Changing a minibinder against UPF0201 protein BRM9_1385

We begin with an 87-residue minibinder that lays its second and third helices, and the loop that follows them, against UPF0201 protein BRM9_1385 from Methanobacteriaceae. Every structure here is a computed model, and every binding outcome is a prediction drawn from such models, with nothing measured.

The target sequence: MNCKVVARATVNPTEDLDKIIETLSNVFNYADIVIGENSVTVTGDTSCLVPFKEFLEKRKIRETARKMIIKGWSEESKVITLKLSKQAAFAGMVNLVEDDLSPLGEIEVQISTENVEKFASWLCGQDKK

The starting design: SKAKKELRKDVKKVIKKEEKKIQKAKSNKGVKRAAQKMFKEEDELNEKYEDELTDDEIYQINLKYTEKMFAENSEKLALKEDDEDDN

The two are predicted to dock like this:
């Protein structure tokens, strides 16, 4: 299974950069990190998602995650877009969010894959008919 | 619907309890500890309702109240540089 992962967390003026980096490190085993003016971006391949996949299994939210992957899939770009709660990630948990409720922003995750169904099965387990 | 009503009640109790601890915390470490406890308590509730509700139904109820609490406490939950370490 090959994919490319780009995850970006906002960094507001009142937030500590080291804490934002810790937040991303809780969920992603990233290969590279880029510090921007107002955000931190981490990137990686399939192994980047190993901690994220483990959280989906432990929280028993694999079915929900599969639905959100399909909903966030763009066939045109071949990219899945997901959002995670920054506060949950800081606590070491994964909350997949759809609404932009947090005034401090979320973590936006973009996953590039050639086959969304195969990717979803790897990440979320096989779908039973 | 009866199970959903009971789950909402239980989730609100968990979140209110841990929200009080978040509001008293003096550092990001204390906030993190309270949030971790809250999620652990949510996992216990998930087990209680797993035979009556789907995983997605349970998740959506937890998510609604958890993320609402995070939004309402955004100032306290900002990932600020710690002044001092809490207990």

From the binder's second helix, Phe39 rests against target Arg59, Ala88, Ala91 and Met93. From the third, Asp56 pairs with target Lys67, and Tyr59 reaches the backbone of target Leu96. In the loop, binder Leu79 lies against target Lys19, Ile20 and Phe90. Each variant is made from, and compared with, the best design so far, which we will call the parent sequence.

Variant 1. We start with D56W and F70S. Binder Asp56 has a hydrogen bond to target Thr64 and a salt bridge to Lys67, while binder Phe70 touches target Gln87 and Ala88. On evaluation, this binder is predicted to bind far more weakly than the parent sequence. The tryptophan lies against target Thr64, Lys67 and Met68, and the serine hardly reaches the target. Losing polar bonds and an aromatic contact probably explains this, though we cannot divide the cost.

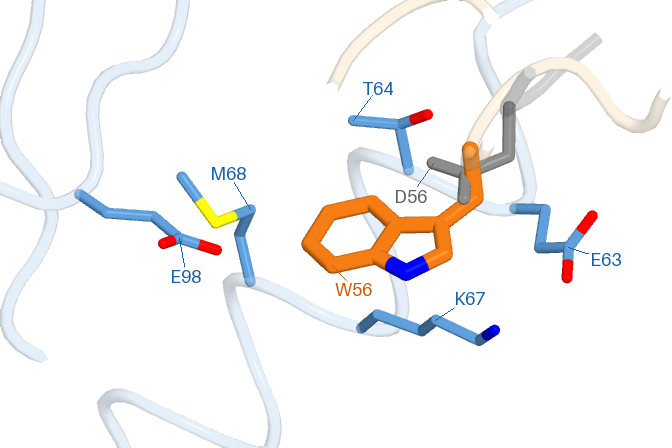
D56W beside target Thr64, Lys67 and Met68, with the old side chain gray, the new one orange and target residues blue. Here and below, any dashes link polar atoms that lie close in one sampled model; only those that persist from model to model count as bonds in the text.

Variant 2. Next come N28M and N46H. Binder Asn28 touches target Lys19 and Phe90, and binder Asn46 only grazes target Arg59. When binding is assessed, the variant is predicted to bind more strongly, so both changes are carried forward. The methionine rests on target Phe90, the histidine reaches target Lys60, and the binder's loop gains contacts with target Glu15 and Leu104. Methionine suits an aromatic neighbor and histidine offers more surface than asparagine, so either could be responsible.

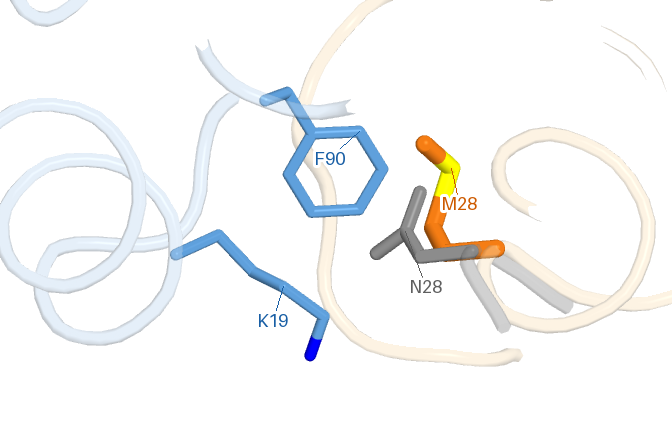
N28M beside target Lys19 and Phe90.

Variant 3. Now take E50P and E67L. Binder Glu50 forms a salt bridge with target Lys60, and binder Glu67 hydrogen-bonds to target Ser85 and Asn95 while touching Val97. The pair leaves the predicted hold looser than that of the parent sequence. The proline makes no lasting contact, and the leucine meets target Val97 and Leu101. The lost polar bonds may matter, as may putting proline, which lacks a backbone hydrogen-bond donor, into a helix.

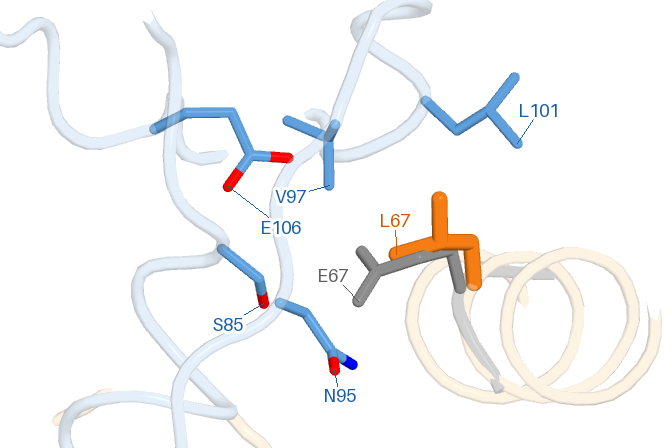
E67L among target Ser85, Asn95, Val97, Leu101 and Glu106.

Variant 4. L63P changes a leucine in the binder's third helix that lies against target Asn95. If we apply it, binding is expected to fall sharply. The proline only brushes that asparagine. The likely cause is the lost leucine contact together with strain in a helix that carries much of the interface.

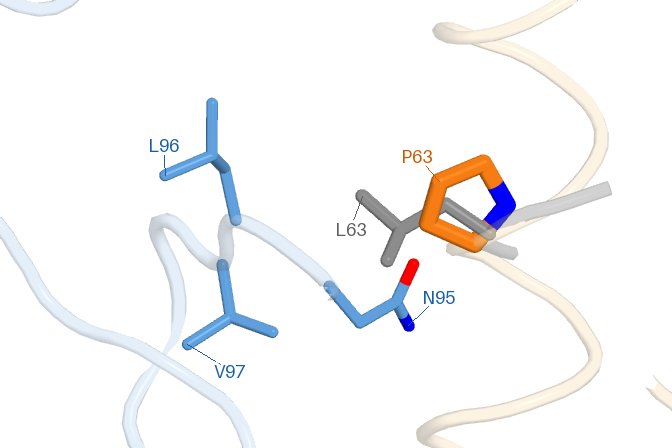
L63P near target Asn95, Leu96 and Val97.

Variant 5. Here we have E42P and L79E. Binder Glu42 now only skims target Arg59. Binder Leu79 sits against target Glu15, Ile20, Lys86 and Phe90, with its backbone bonded to target Glu15 and Asp16. This binder is computed to bind much more weakly than the parent sequence. Neither new residue keeps a stable contact, and the binder shifts on the target. A charge is probably unwelcome by target Ile20 and Phe90, but the helical proline could also contribute.

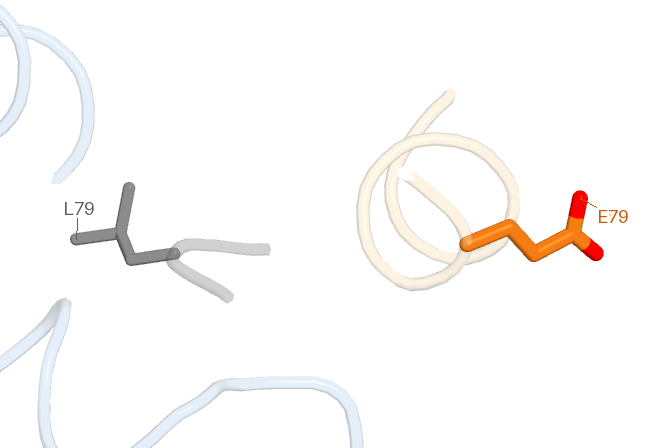
L79E, with the old binder laid onto the new pose and no target residue near enough to draw.

Variant 6. F39R comes together with L63P. Binder Phe39 touches target Ala88, Ala91, Met93 and Asn95, the last of which also meets binder Leu63. Assessed for binding, the variant comes out far weaker in the prediction. The model cannot place it reliably, so we have no new contacts to read. Since L63P is very costly alone, the arginine's own effect remains unknown.

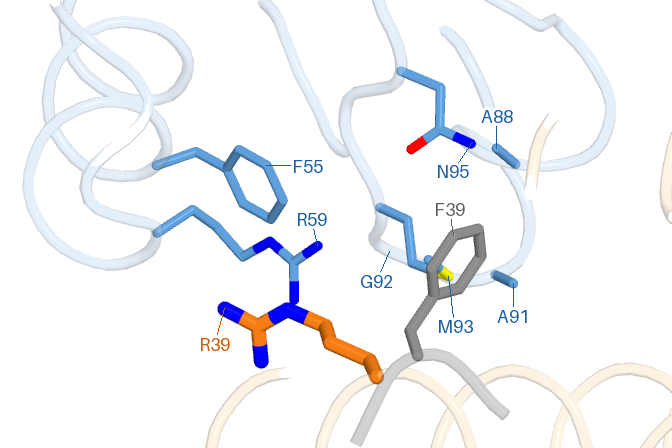
F39R with target Arg59, Ala88, Ala91, Met93 and Asn95.

Variant 7. Q36L and E42Q both lie in the second helix. Binder Gln36 hydrogen-bonds to the backbone of target Ala91, and binder Glu42 is just within reach of target Arg59. These changes loosen the modeled hold. The leucine touches target Met93 instead, the new glutamine stays marginal, and binder Glu67 loses its hydrogen bonds. A leucine side chain cannot bond to the target backbone, which may be the reason, although removing a negative charge near the arginine could count too.

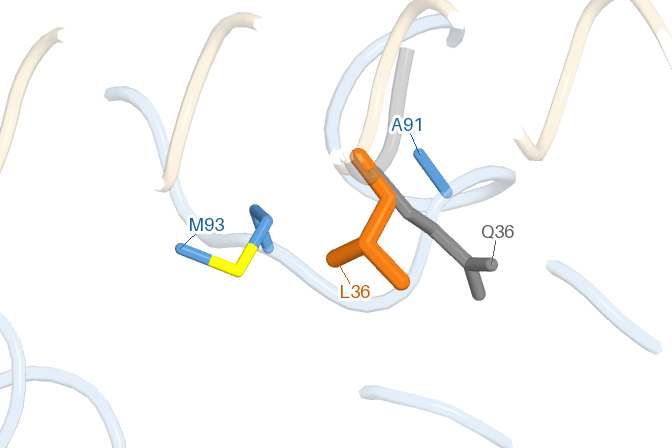
Q36L beside target Ala91 and Met93.

Variant 8. L79M returns us to the binder's loop, where leucine contacts target Glu15, Ile20, Lys86 and Phe90. If this change is made, predicted binding stays about level, and we keep the parent sequence. Methionine retains the backbone bond to target Asp16 and most of the same neighbors, exchanging target Glu15 for Lys19. The site seems to accept more than one nonpolar shape.

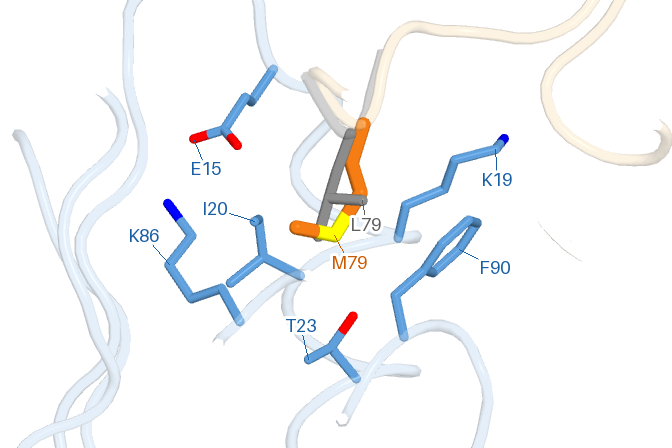
L79M among target Glu15, Lys19, Ile20, Lys86 and Phe90.

Variant 9. D56E lengthens the binder aspartate that bonds to target Thr64 and Lys67. Once evaluated, this binder is predicted to bind about as strongly as the parent sequence, which stays in place. Glutamate keeps the salt bridge and gives up the threonine bond, while binder Asp82 gains a salt bridge to target Lys19. Keeping the charge may be enough here, or the gain elsewhere may offset a loss.

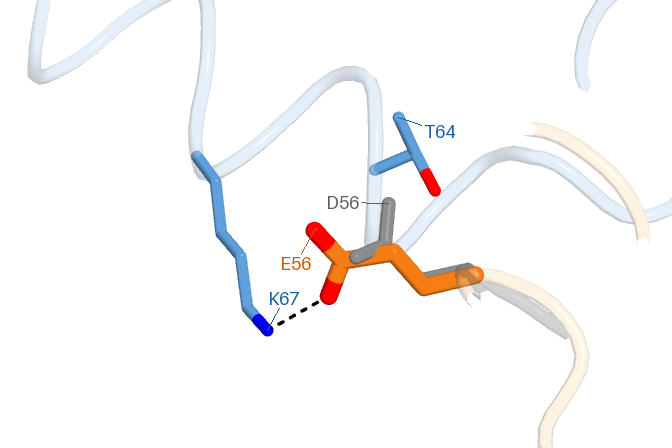
D56E beside target Thr64 and Lys67.

Variant 10. F39I replaces the binder ring that spans target Ala88, Ala91, Met93 and Asn95. We assess binding again, and the prediction is much weaker than for the parent sequence. Of those neighbors, isoleucine keeps only Met93. Being nonpolar is apparently insufficient, since a shorter, branched side chain does not cover the surface that the ring does.

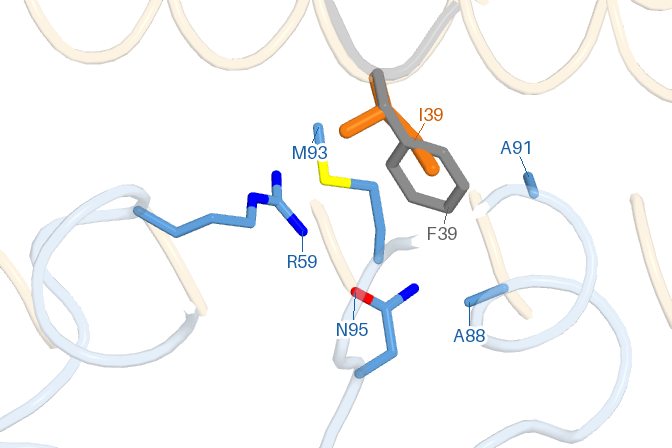
F39I with target Ala88, Ala91, Met93 and Asn95.

Variant 11. Y59F removes just a hydroxyl from binder Tyr59, which touches target Ile61 and Thr64 and hydrogen-bonds to the backbone of target Leu96. That leaves the predicted hold far looser. The ring keeps its neighbors and adds nonpolar contact with target Met68 and Leu96, but the hydrogen bond is gone, and binder Leu63 and Glu67 lose their contacts with target Asn95. We can infer that the hydroxyl anchors this helix in a way that extra nonpolar contact does not replace.

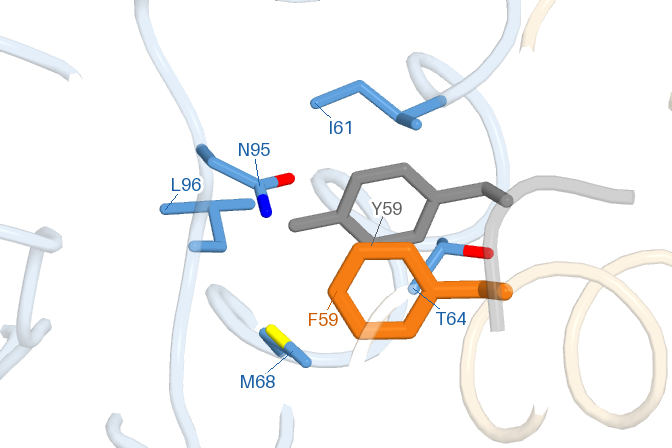
Y59F among target Ile61, Thr64, Met68, Asn95 and Leu96.

Variant 12. A35I enlarges an alanine in the binder's second helix that scarcely reaches target Ala91. If we apply it, binding is predicted to rise, and this becomes the parent sequence. Isoleucine now sits against that target alanine, plausibly filling spare room with nonpolar surface. Binder Lys32 also gains contact there as binder Phe39 gives it up, and binder Asp82 pairs with target Lys19. Notice that binder Glu67 loses its hydrogen bonds, which suggests they are dispensable.

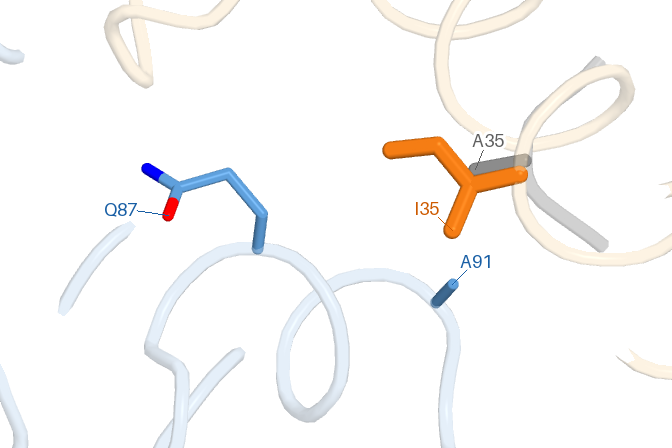
A35I near target Gln87 and Ala91.

Variant 13. Consider H46S with L77H. Binder His46 leans on target Lys60, and binder Leu77, in the loop, on target Gln87. The evaluation predicts that this binder binds far more weakly than the parent sequence. The serine has no consistent partner, and the new histidine only grazes the glutamine. Both positions lose contact, so either or both may account for the drop.

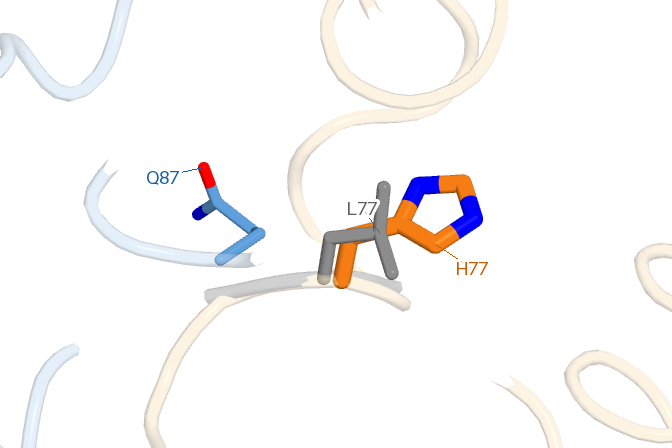
L77H beside target Gln87.

Variant 14. Next are E67V and A78R. Binder Glu67 touches target Val97, close to the like charge of target Glu106, and binder Ala78 touches target Leu104. As for binding, the variant is predicted to roughly match the parent sequence, and it is set aside. Valine meets target Leu101, and arginine adds contact with target Glu15. Relieving the repulsion brings no net gain, so the changes may each be tolerated, or they may cancel.

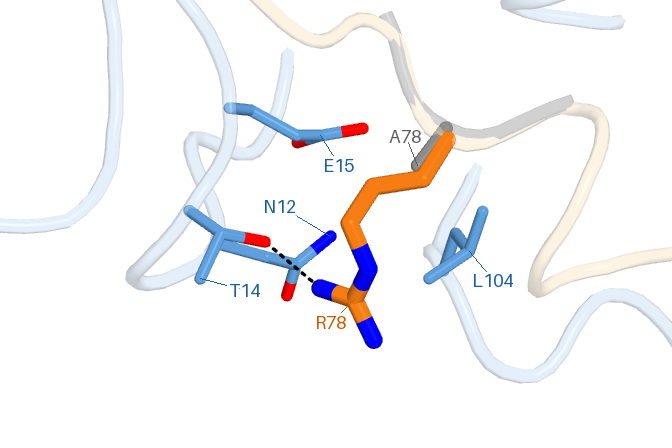
A78R near target Asn12, Thr14, Glu15 and Leu104.

Variant 15. A78K and L79M change adjacent loop residues. Binder Ala78 meets target Leu104, and binder Leu79 meets target Glu15, Ile20 and Phe90. Together the changes leave the computed hold about as it was, and neither is kept. Lysine adds a hydrogen bond to target Thr14, and methionine settles much as it did alone. An extra bond may be worth little if water competes for it.

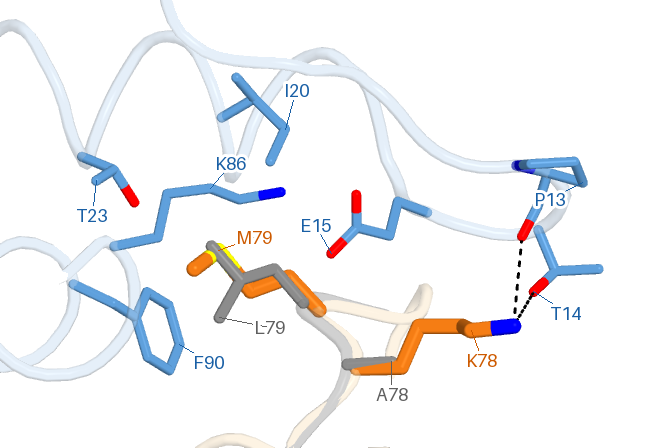
A78K and L79M with target Thr14, Glu15, Ile20, Lys86 and Phe90.

Variant 16. We stay in the loop for S74M and A78N. Binder Ser74 lies against target Pro103 and Leu104, and binder Ala78 shares that leucine. If both changes are applied, binding is expected to go down. Methionine keeps the serine's partners, while asparagine bonds to target Thr14 and touches Glu15 but leaves Leu104. That departure may matter, since arginine and lysine both kept the contact, but the methionine's bulk is another candidate.

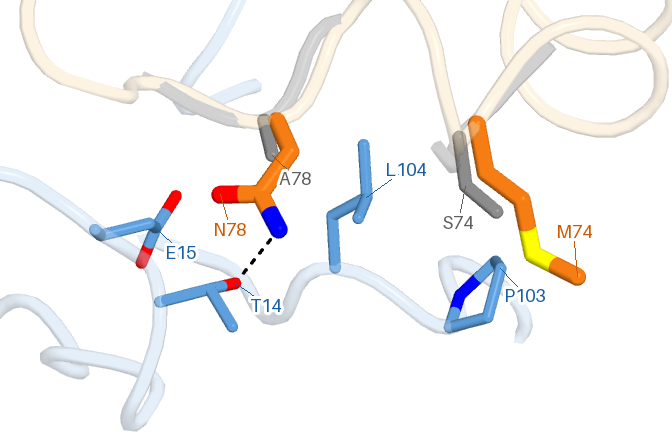
S74M and A78N with target Thr14, Glu15, Pro103 and Leu104.

Variant 17. Now take S74P and L79I. Binder Ser74 touches target Pro103 and Leu104, and binder Leu79 touches target Glu15, Ile20 and Phe90. Evaluated against the parent sequence, this binder is predicted to bind more strongly, and both changes are kept. Proline holds the same neighbors, isoleucine adds target Lys19 and Lys86, and the backbone of binder Leu77 bonds to target Gln87. Proline may steady the loop and isoleucine may fit more closely, but neither is tested alone.

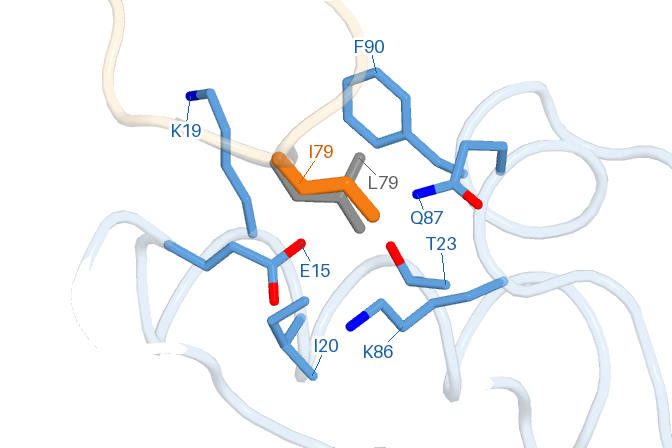
L79I among target Glu15, Lys19, Ile20, Lys86 and Phe90.

Variant 18. N62Q changes an asparagine in the binder's third helix that has no regular partner on the target. When we assess binding, the prediction is about the same, so the parent sequence stands. Glutamine just reaches target Arg59, probably too lightly to matter.

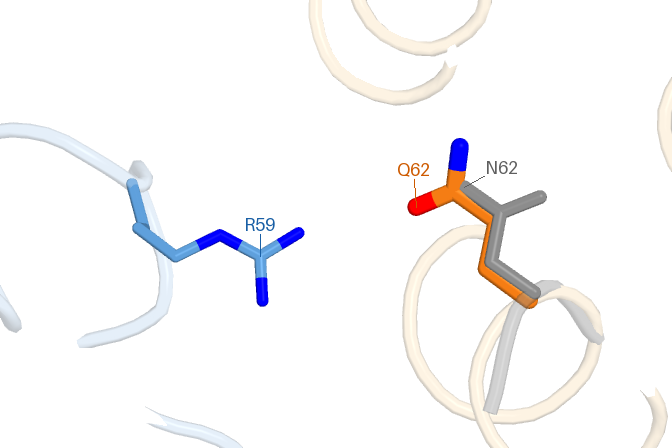
N62Q near target Arg59.

The best design overall is therefore variant 17, which carries N28M, A35I, N46H, S74P and L79I. It is predicted to bind far more strongly than the starting design, and its interface is modeled with confidence.

Its sequence: SKAKKELRKDVKKVIKKEEKKIQKAKSMKGVKRAIQKMFKEEDELHEKYEDELTDDEIYQINLKYTEKMFAENPEKLAIKEDDEDDN

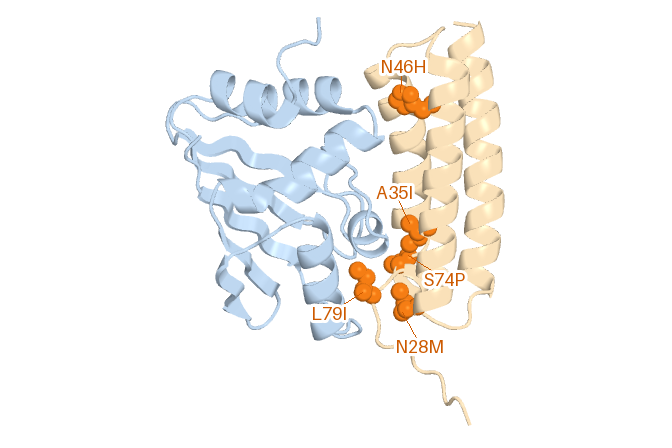
The whole final complex, with the target pale blue, the binder pale orange and the side chains that differ from the start as orange spheres.

So what does this target want? On the clearest evidence, from single changes, the predictions favor a binder with a broad aromatic ring at 39, over target Ala88 and Met93, and a tyrosine at 59 whose hydroxyl reaches the backbone of target Leu96. They also favor isoleucine at binder position 35, against target Ala91, and leucine over proline at binder position 63.

In the binder's loop they favor a sizeable nonpolar residue at 79, against target Ile20 and Phe90, with its backbone bonded to target Asp16. Less certainly, because the evidence is mostly from paired changes, they favor binder Met28, Gln36, His46, Phe70, Pro74 and Leu77, along with acidic residues at 50 and 56 facing target Lys60 and Lys67. Binder positions 62, 67 and 78 appear more forgiving, though not every variant there holds level.

The predictions argue against proline in the contacting helices, a charge at binder position 79, trading the ring at 39 for a shorter branched side chain, and removing the hydroxyl at 59. They favor adding nonpolar contact where there is room while keeping those anchors in place.